# Nanobody substitutions at a helical face of a RelE/ParE family toxin

The site poses a problem of mixed chemistry: a binder has to cover hydrophobic side chains while accommodating the arginines and glutamates around them. It lies on a type II toxin-antitoxin system RelE/ParE family toxin from the Terrabacteria group, and the binder was a 120-residue nanobody.

Target sequence: MNLKYKVTFSSEAEKNLRKIDRVTARRIFISLEELSNDPFNNPNTKKMKGKEGMIFRLRVGAYRIIYEVLNNELIIFVVRIGPRGDIYK

Starting nanobody, numbered sequentially rather than by an antibody scheme: QVQLQESGGGLVQAGGSLRLSCAASGSVSRIIIMDWDRQAPGKQRELVATISRRGLTLYADSVKGRFTISRDNAKNTVYLQMNSLKPEDTAVYYCNALAQSAGGHYTDYWGQGTQVTVSS

The predicted pose of the binder on its target:
């Protein structure tokens, strides 16, 4: 069984995640691990329109995770994590 | 149904190193996340490091670059390598396992803790 992608976090994403309550942070952590196995067939993801590159959002409850897929490196780079209304621009 | 046993704590001078171990037994196949937490006297318990089943890690800002969490799946054991220790790292360190049942419920299991004391 092959590992598909490695998850890494920006400094901002790490700060975001540390501010979130423990239960929700753990749900996000689990969802990112699931995403790493197959980032393109997850029903909670959507490609972000109007952005350069392969930038997506993952939905976990009331939170959204913005990530970039660096396909040549097999990396999921988590850019930021925030509540639904705060994830814009 | 999950039992956790910590070891490796002790007294060490500032700048020194310690390696903590947390051996899990029982229903270990249900464990999805293992954490190290710590609690200093008069302070709230705080997350130090977390590791998922597949090796995804996250660290508290105060320990990043100095502490490394790792796991040995064959031994069902999680380690915390603590380098460049500071007096402010003095605390009781607790192992935590988050396990998921077949019904989707999550249960936390905690070890009894191991004391780490860093003298200046």
């Amino acid at each position: 069984m092959n590992l598909k992608y490695k998850v890494t976090f920006s400094s901002e994403a790490e700060k975001n995640l540390r501010k979130i309550d423990r239960v929700t942070a753990r749900r996000i952590f689990i969802s990112l691990e699931e995403l790493s196995n197959d980032p393109f067939n997850n029903p909670n993801t959507k490609k972000m329109k109007g952005k350069e590159g392969m930038i997506f959002r993952l939905r976990v409850g009331a939170y959204r995770i913005i990530y970039e897929v660096l396909n040549n490196e097999l990396i999921i780079f988590v850019v930021r994590i925030g509540p639904r209304g705060d994830i814009y621009k | 149904q999950v039992q956790l046993q910590e070891s490796g704590g002790g007294l060490v001078q500032a700048g020194g190193s310690l390696r903590l171990s947390c051996a899990a037994s029982g229903s270990v196949s249900r464990i999805i996340i293992m954490d190290w937490d710590r609690q200093a006297p008069g302070k709230q318990r705080e997350l130090v490091a977390t590791i998922s089943r597949r090796g995804l890690t996250l660290y508290a800002d105060s320990v990043k670059g100095r502490f490394t969490i790792s796991r040995d799946n064959a031994k069902n054991t999680v380690y915390l390598q603590m380098n460049s220790l500071k007096p402010e790292d003095t605390a009781v360190y607790y192992c935590n396992a988050l396990a998921q049942s077949a019904g989707g419920h999550y249960t936390d299991y905690w070890g009894q803790g191991t004391q780490v004391t860093v003298s200046s």

All structures were predicted, and all changes in binding were computed from them, not measured.

In the starting model, the nanobody's CDR2 covered target F29 and reached strand residues V7 and F9. Acidic binder residues faced target R18, R22 and R26. Each round modified the running best, initially this design.

## Round 1: R53->P

Binder R53, in CDR2, only grazed target E33. Proline was predicted to be harmful. It also grazed E33, while binder L58 lost contact with target E14 and binder K64 approached the like-charged target R18. Proline's constrained backbone may have shifted the loop.

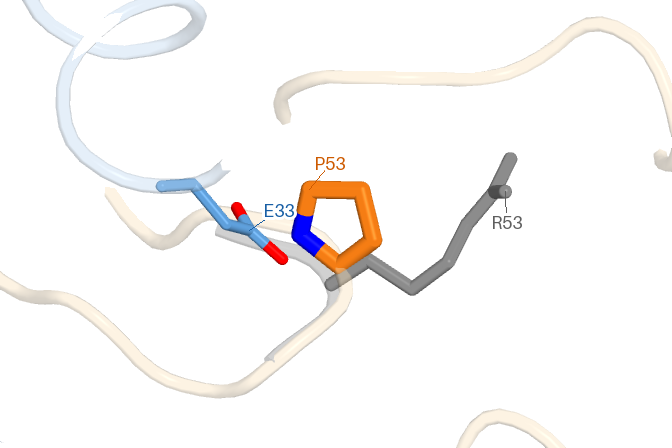
R53->P near target E33, with the old side chain gray, the new one orange and target residues blue, as in all close-ups. Dashes in these pictures mark polar contacts in a single prediction; a bond that most other predictions lack is treated as absent in the text.

## Round 2: I51->L/L56->I/Y59->D

In CDR2, I51 brushed target F29, L56 rested against target V7 and F29, and the Y59 backbone hydrogen-bonded to target R18. The modelled interaction got weaker. I56 lay against F9 and F29, but L51 and D59 had no lasting partners. Binder R53 gained a salt bridge to target E33, while binder S52 and R54 lost their hydrogen bonds to it. These lost bonds may explain the result, though no single substitution could be blamed.

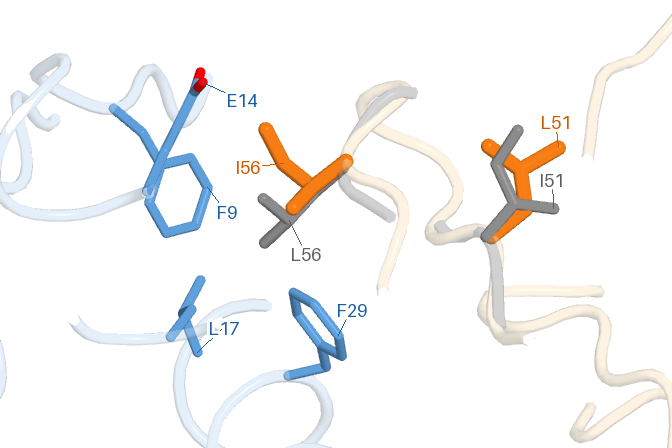
L56->I and I51->L with target F9, E14, L17 and F29, the old binder superposed on the new pose.

## Round 3: D35->F/L56->Y/L98->M

D35 in CDR1 formed salt bridges with target R22 and R26, L56 contacted target V7 and F29, and L98 in CDR3 leaned on R26. The result was a large predicted loss. The variant could not be placed reliably, so its contacts were unknown. Removing a carboxylate between arginines was one plausible cause.

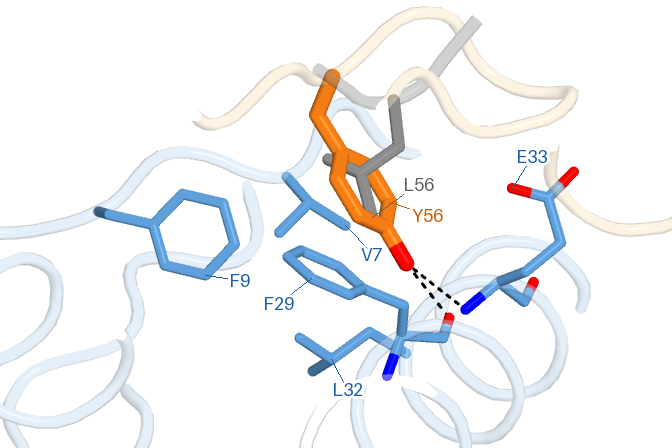
L56->Y with target V7, F9, F29, L32 and E33.

## Round 4: I33->R

Binder I33, in CDR1, nestled against target R26, F29 and I30. Arginine was expected to reduce affinity sharply. No dependable binding pose emerged. A long cation probably suited neither the hydrophobic patch nor the neighbouring R26.

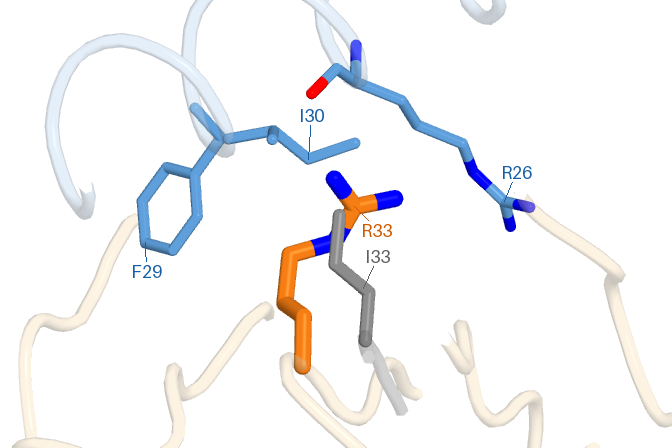
I33->R with target R26, F29 and I30.

## Round 5: D35->A/T50->K/R53->P

Binder D35 paired with target R22 and R26, while in CDR2, T50 touched target F29 and R53 skimmed target E33. The combination was predicted to be very harmful, and its placement was uncertain. Deleting an acid and introducing lysine near an arginine-rich surface could both have contributed, as could the proline.

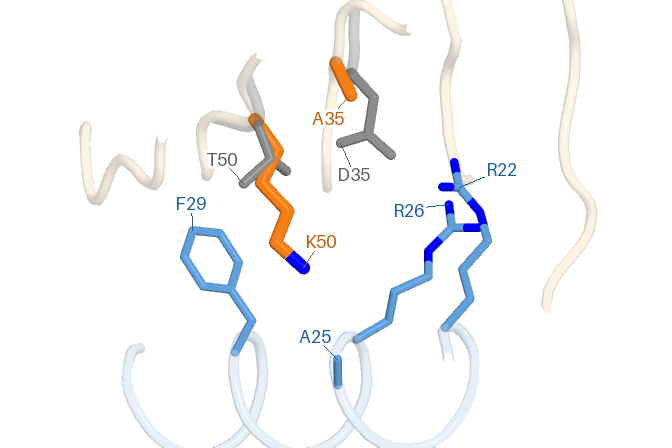
T50->K and D35->A with target R22, A25, R26 and F29.

## Round 6: D35->W

This round changed only the CDR1 aspartate that bridged target R22 and R26. The modelled interaction became far weaker, with no trustworthy pose. Phenylalanine, alanine and tryptophan had now all appeared here in large predicted losses, suggesting a need for negative charge, although only tryptophan was tested alone.

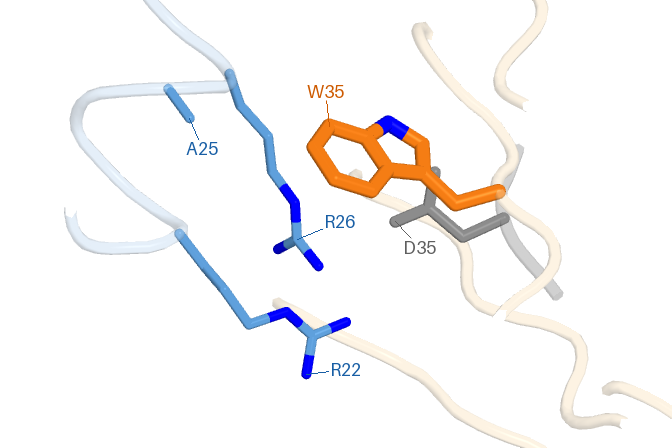
D35->W with target R22, A25 and R26.

## Round 7: N96->P

N96, at the base of CDR3, hydrogen-bonded to target R26. Proline brought a predicted loss. It lay against target R22 instead, and binder Y106 picked up target R27. These contacts apparently did not compensate for the missing hydrogen bond or for possible backbone strain.

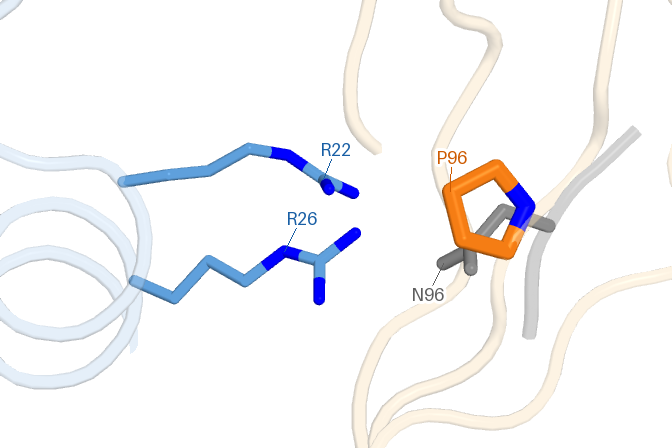
N96->P with target R22 and R26.

## Round 8: R54->K/Y59->M/L98->W

Binder R54 lay against target E33 and bonded to it through the backbone, Y59 made a backbone hydrogen bond to target R18, and L98 touched target R26. The substitutions were expected to enhance affinity, and all were carried forward. K54 kept the E33 contacts and added a hydrogen bond to target N37. M59 preserved the backbone bond, and W98 spanned target R26 and I30. The extra polar contact or the broader packing could have been responsible.

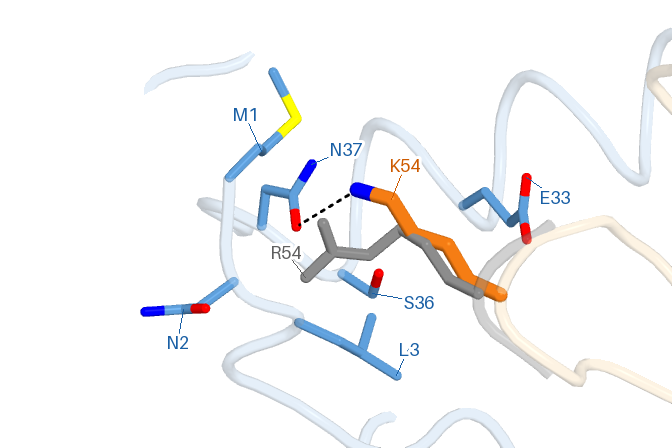
R54->K with target M1, N2, L3, E33, S36 and N37.

## Round 9: K54->T/L58->K/D108->Y

Binder K54 engaged target E33 and N37, L58 in CDR2 sat against target E14, L17 and F29, and D108 in CDR3 formed a salt bridge with target R26. A large predicted loss followed, and the model found no convincing arrangement. Placing a charge against L17 and F29 and removing an arginine's partner were both plausible causes.

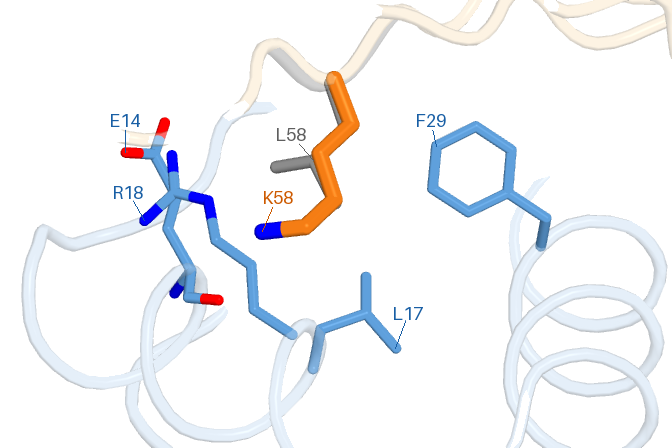
L58->K with target E14, L17, R18 and F29, the variant superposed on the earlier design's pose.

## Round 10: L56->I/W98->Y

In the running best, L56 contacted target V7, F9 and F29, and W98 covered target R26 and I30. The modelled interaction got stronger, and this variant became the running best. I56 kept those partners and also reached target L32 and E33, whereas Y98 retained only R26. Isoleucine's branching may have fitted the patch better. However, it had also appeared in the predicted loss of round 2 and was never tested alone.

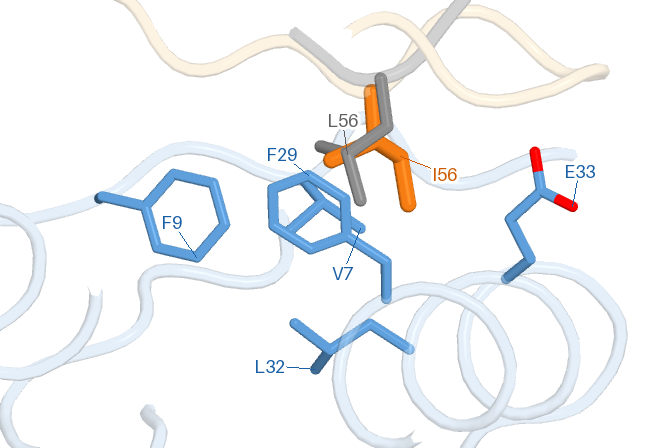
L56->I with target V7, F9, F29, L32 and E33.

## Round 11: N96->S/Y98->F

Both CDR3 residues met target R26, N96 by a hydrogen bond and Y98 by packing. The pair was predicted to be strongly harmful. F98 still lay against R26, but the shorter S96 only skimmed target R22 and R26. As in round 7, the lost hydrogen bond was a likely factor, although removal of the tyrosine hydroxyl may also have mattered.

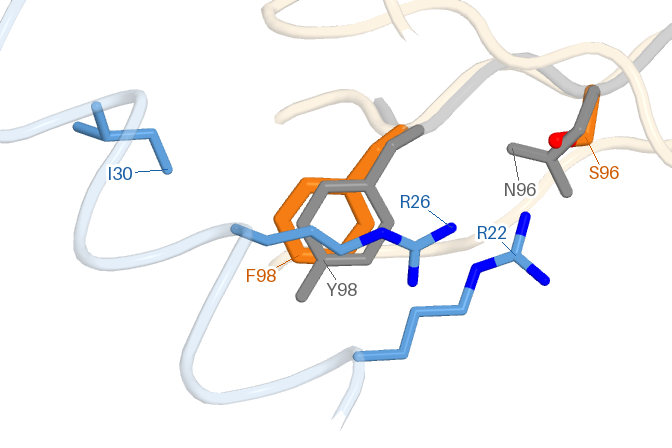
Y98->F and N96->S with target R22, R26 and I30.

## Round 12: R53->P

In the running best, the backbone of binder R53 now hydrogen-bonded to target E33. Proline was expected to reduce affinity. It touched E33 without that bond, consistent with its lack of a backbone NH. In CDR3, Y106 also left target I30, while nearby binder W110 met target R22. Together with round 1, this suggested that the loop accommodated proline poorly here.

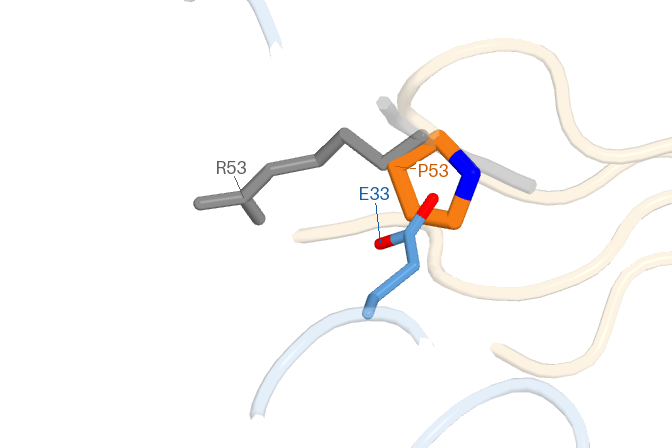
R53->P beside target E33.

## Round 13: K54->R/S101->D

Binder K54 contacted target E33 and N37, while S101 in CDR3 had no regular partner. The pair was predicted to be harmless but offered no gain, and was not retained. R54 kept both hydrogen bonds and pressed against the like-charged target K4, binder S52 lost its packing against E33, and D101 remained unengaged. Either long basic residue seemed adequate at position 54.

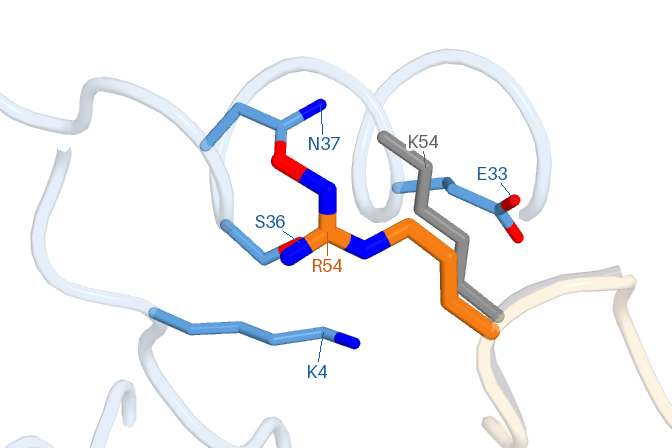
K54->R with target K4, E33, S36 and N37.

## Round 14: R53->N/L58->M/N96->W

Binder R53 bonded to target E33 through its backbone, L58 adjoined target E14, L17 and F29, and N96 bonded to target R26. The modelled interaction weakened greatly, leaving no reliable pose to inspect. The substitutions could not be separated, but every replacement of N96 had now accompanied a predicted loss.

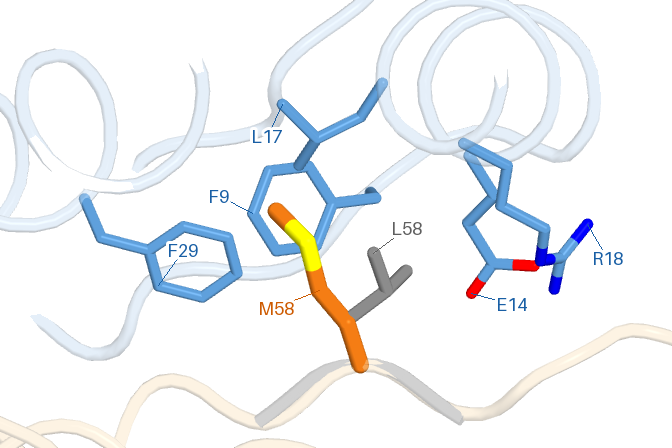
L58->M with target F9, E14, L17, R18 and F29, the variant superposed on the earlier design's pose.

## Round 15: I33->L/G55->N/Y98->E

Binder I33 and Y98 both rested on target R26, and G55 in CDR2 lightly touched target E33. The outcome was a large predicted loss. Yet L33 reached both R26 and target F29, and E98 added a salt bridge to R26. N55 had no persistent contact, and binder S52 stopped packing against E33. The contacts did not explain a loss this large, though replacing glycine may have strained the turn.

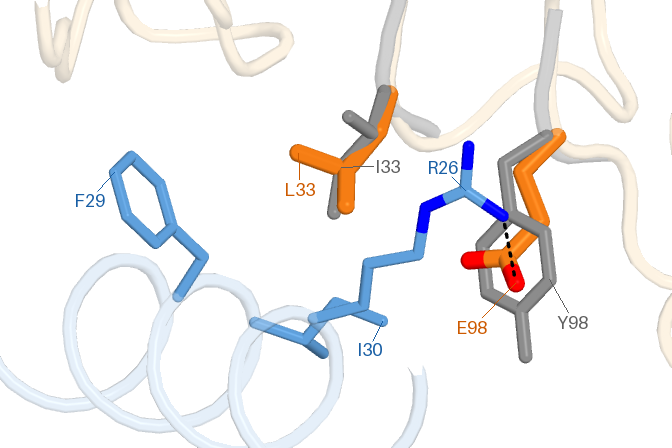
I33->L and Y98->E with target R26, F29 and I30.

## Round 16: S52->T

S52, in CDR2, lay against target E33 and hydrogen-bonded to it. Threonine was predicted to be helpful and joined the running best. It preserved both interactions and also contacted target F29. Its added methyl group probably supplied hydrophobic packing while the hydroxyl remained available for bonding.

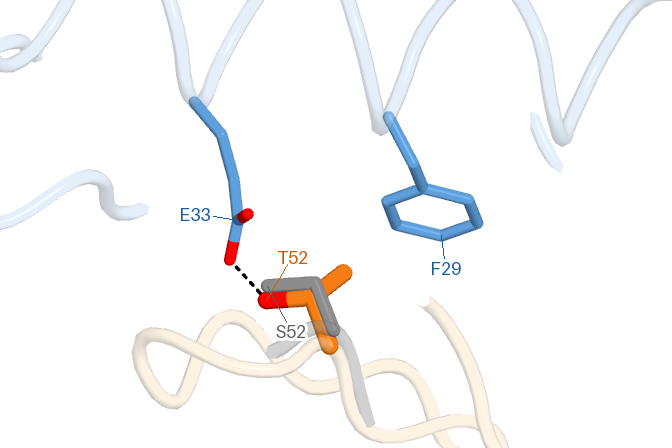
S52->T with target F29 and E33.

## Round 17: R53->G

Binder R53 held target E33 through a backbone hydrogen bond. Glycine left the predicted affinity about the same and was not adopted. The bond survived without a side chain, suggesting that backbone geometry, which proline restricts, mattered more here than the arginine's charge.

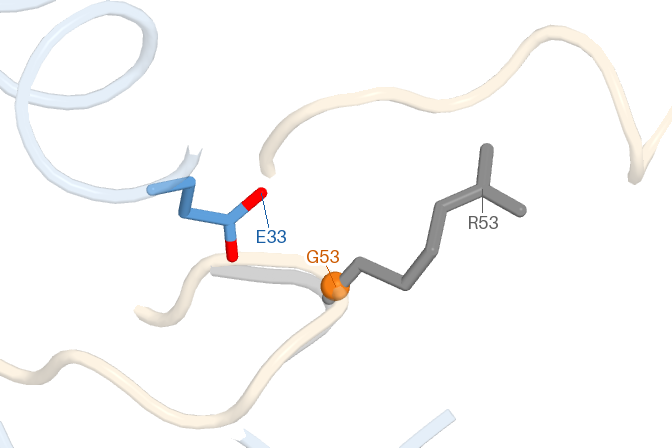
R53->G beside target E33.

## Final design and what the target favors

The best design overall came from round 16 and carried S52->T/R54->K/L56->I/Y59->M/L98->Y relative to the start. Its interface was modelled with confidence, and its predicted binding was far stronger than that of the starting nanobody.

Final sequence: QVQLQESGGGLVQAGGSLRLSCAASGSVSRIIIMDWDRQAPGKQRELVATITRKGITLMADSVKGRFTISRDNAKNTVYLQMNSLKPEDTAVYYCNAYAQSAGGHYTDYWGQGTQVTVSS

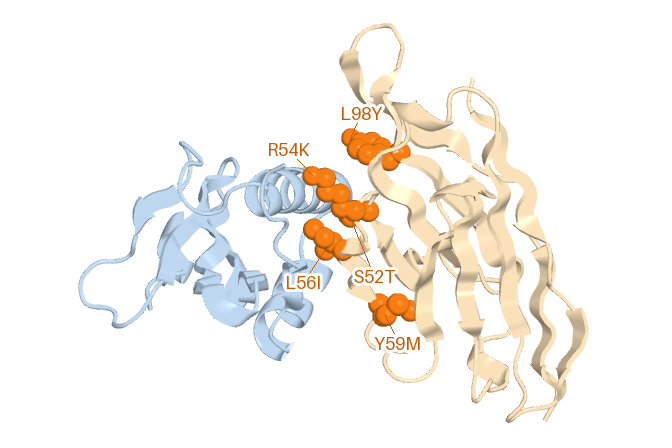
The final complex, with the target pale blue, the binder pale orange and side chains that differ from the start shown as orange spheres.

The predictions favored acidic and polar partners for target R22 and R26: binder D35, D108 and the hydrogen-bonding N96. The evidence was firmest for D35 and N96, each of which was replaced alone. Tyrosine at binder position 98 provided packing against R26. Framework D37, D61 and K64 formed salt bridges with target R22, R18 and E14, respectively, but were never varied.

Around target F29 and I30, the predictions favored aliphatic side chains at binder positions 33, 56 and 58. Threonine at 52 served both F29 and E33, giving the only gain traced to a single substitution. Target E33 also took backbone bonds from binder positions 53 and 54, and lysine or arginine at 54 reached target N37.

The models argued against proline at binder positions 53 or 96, arginine at 33 and loss of the acid at 35. Less directly, they disfavored lysine at 50 or 58, beside the target's hydrophobic patch.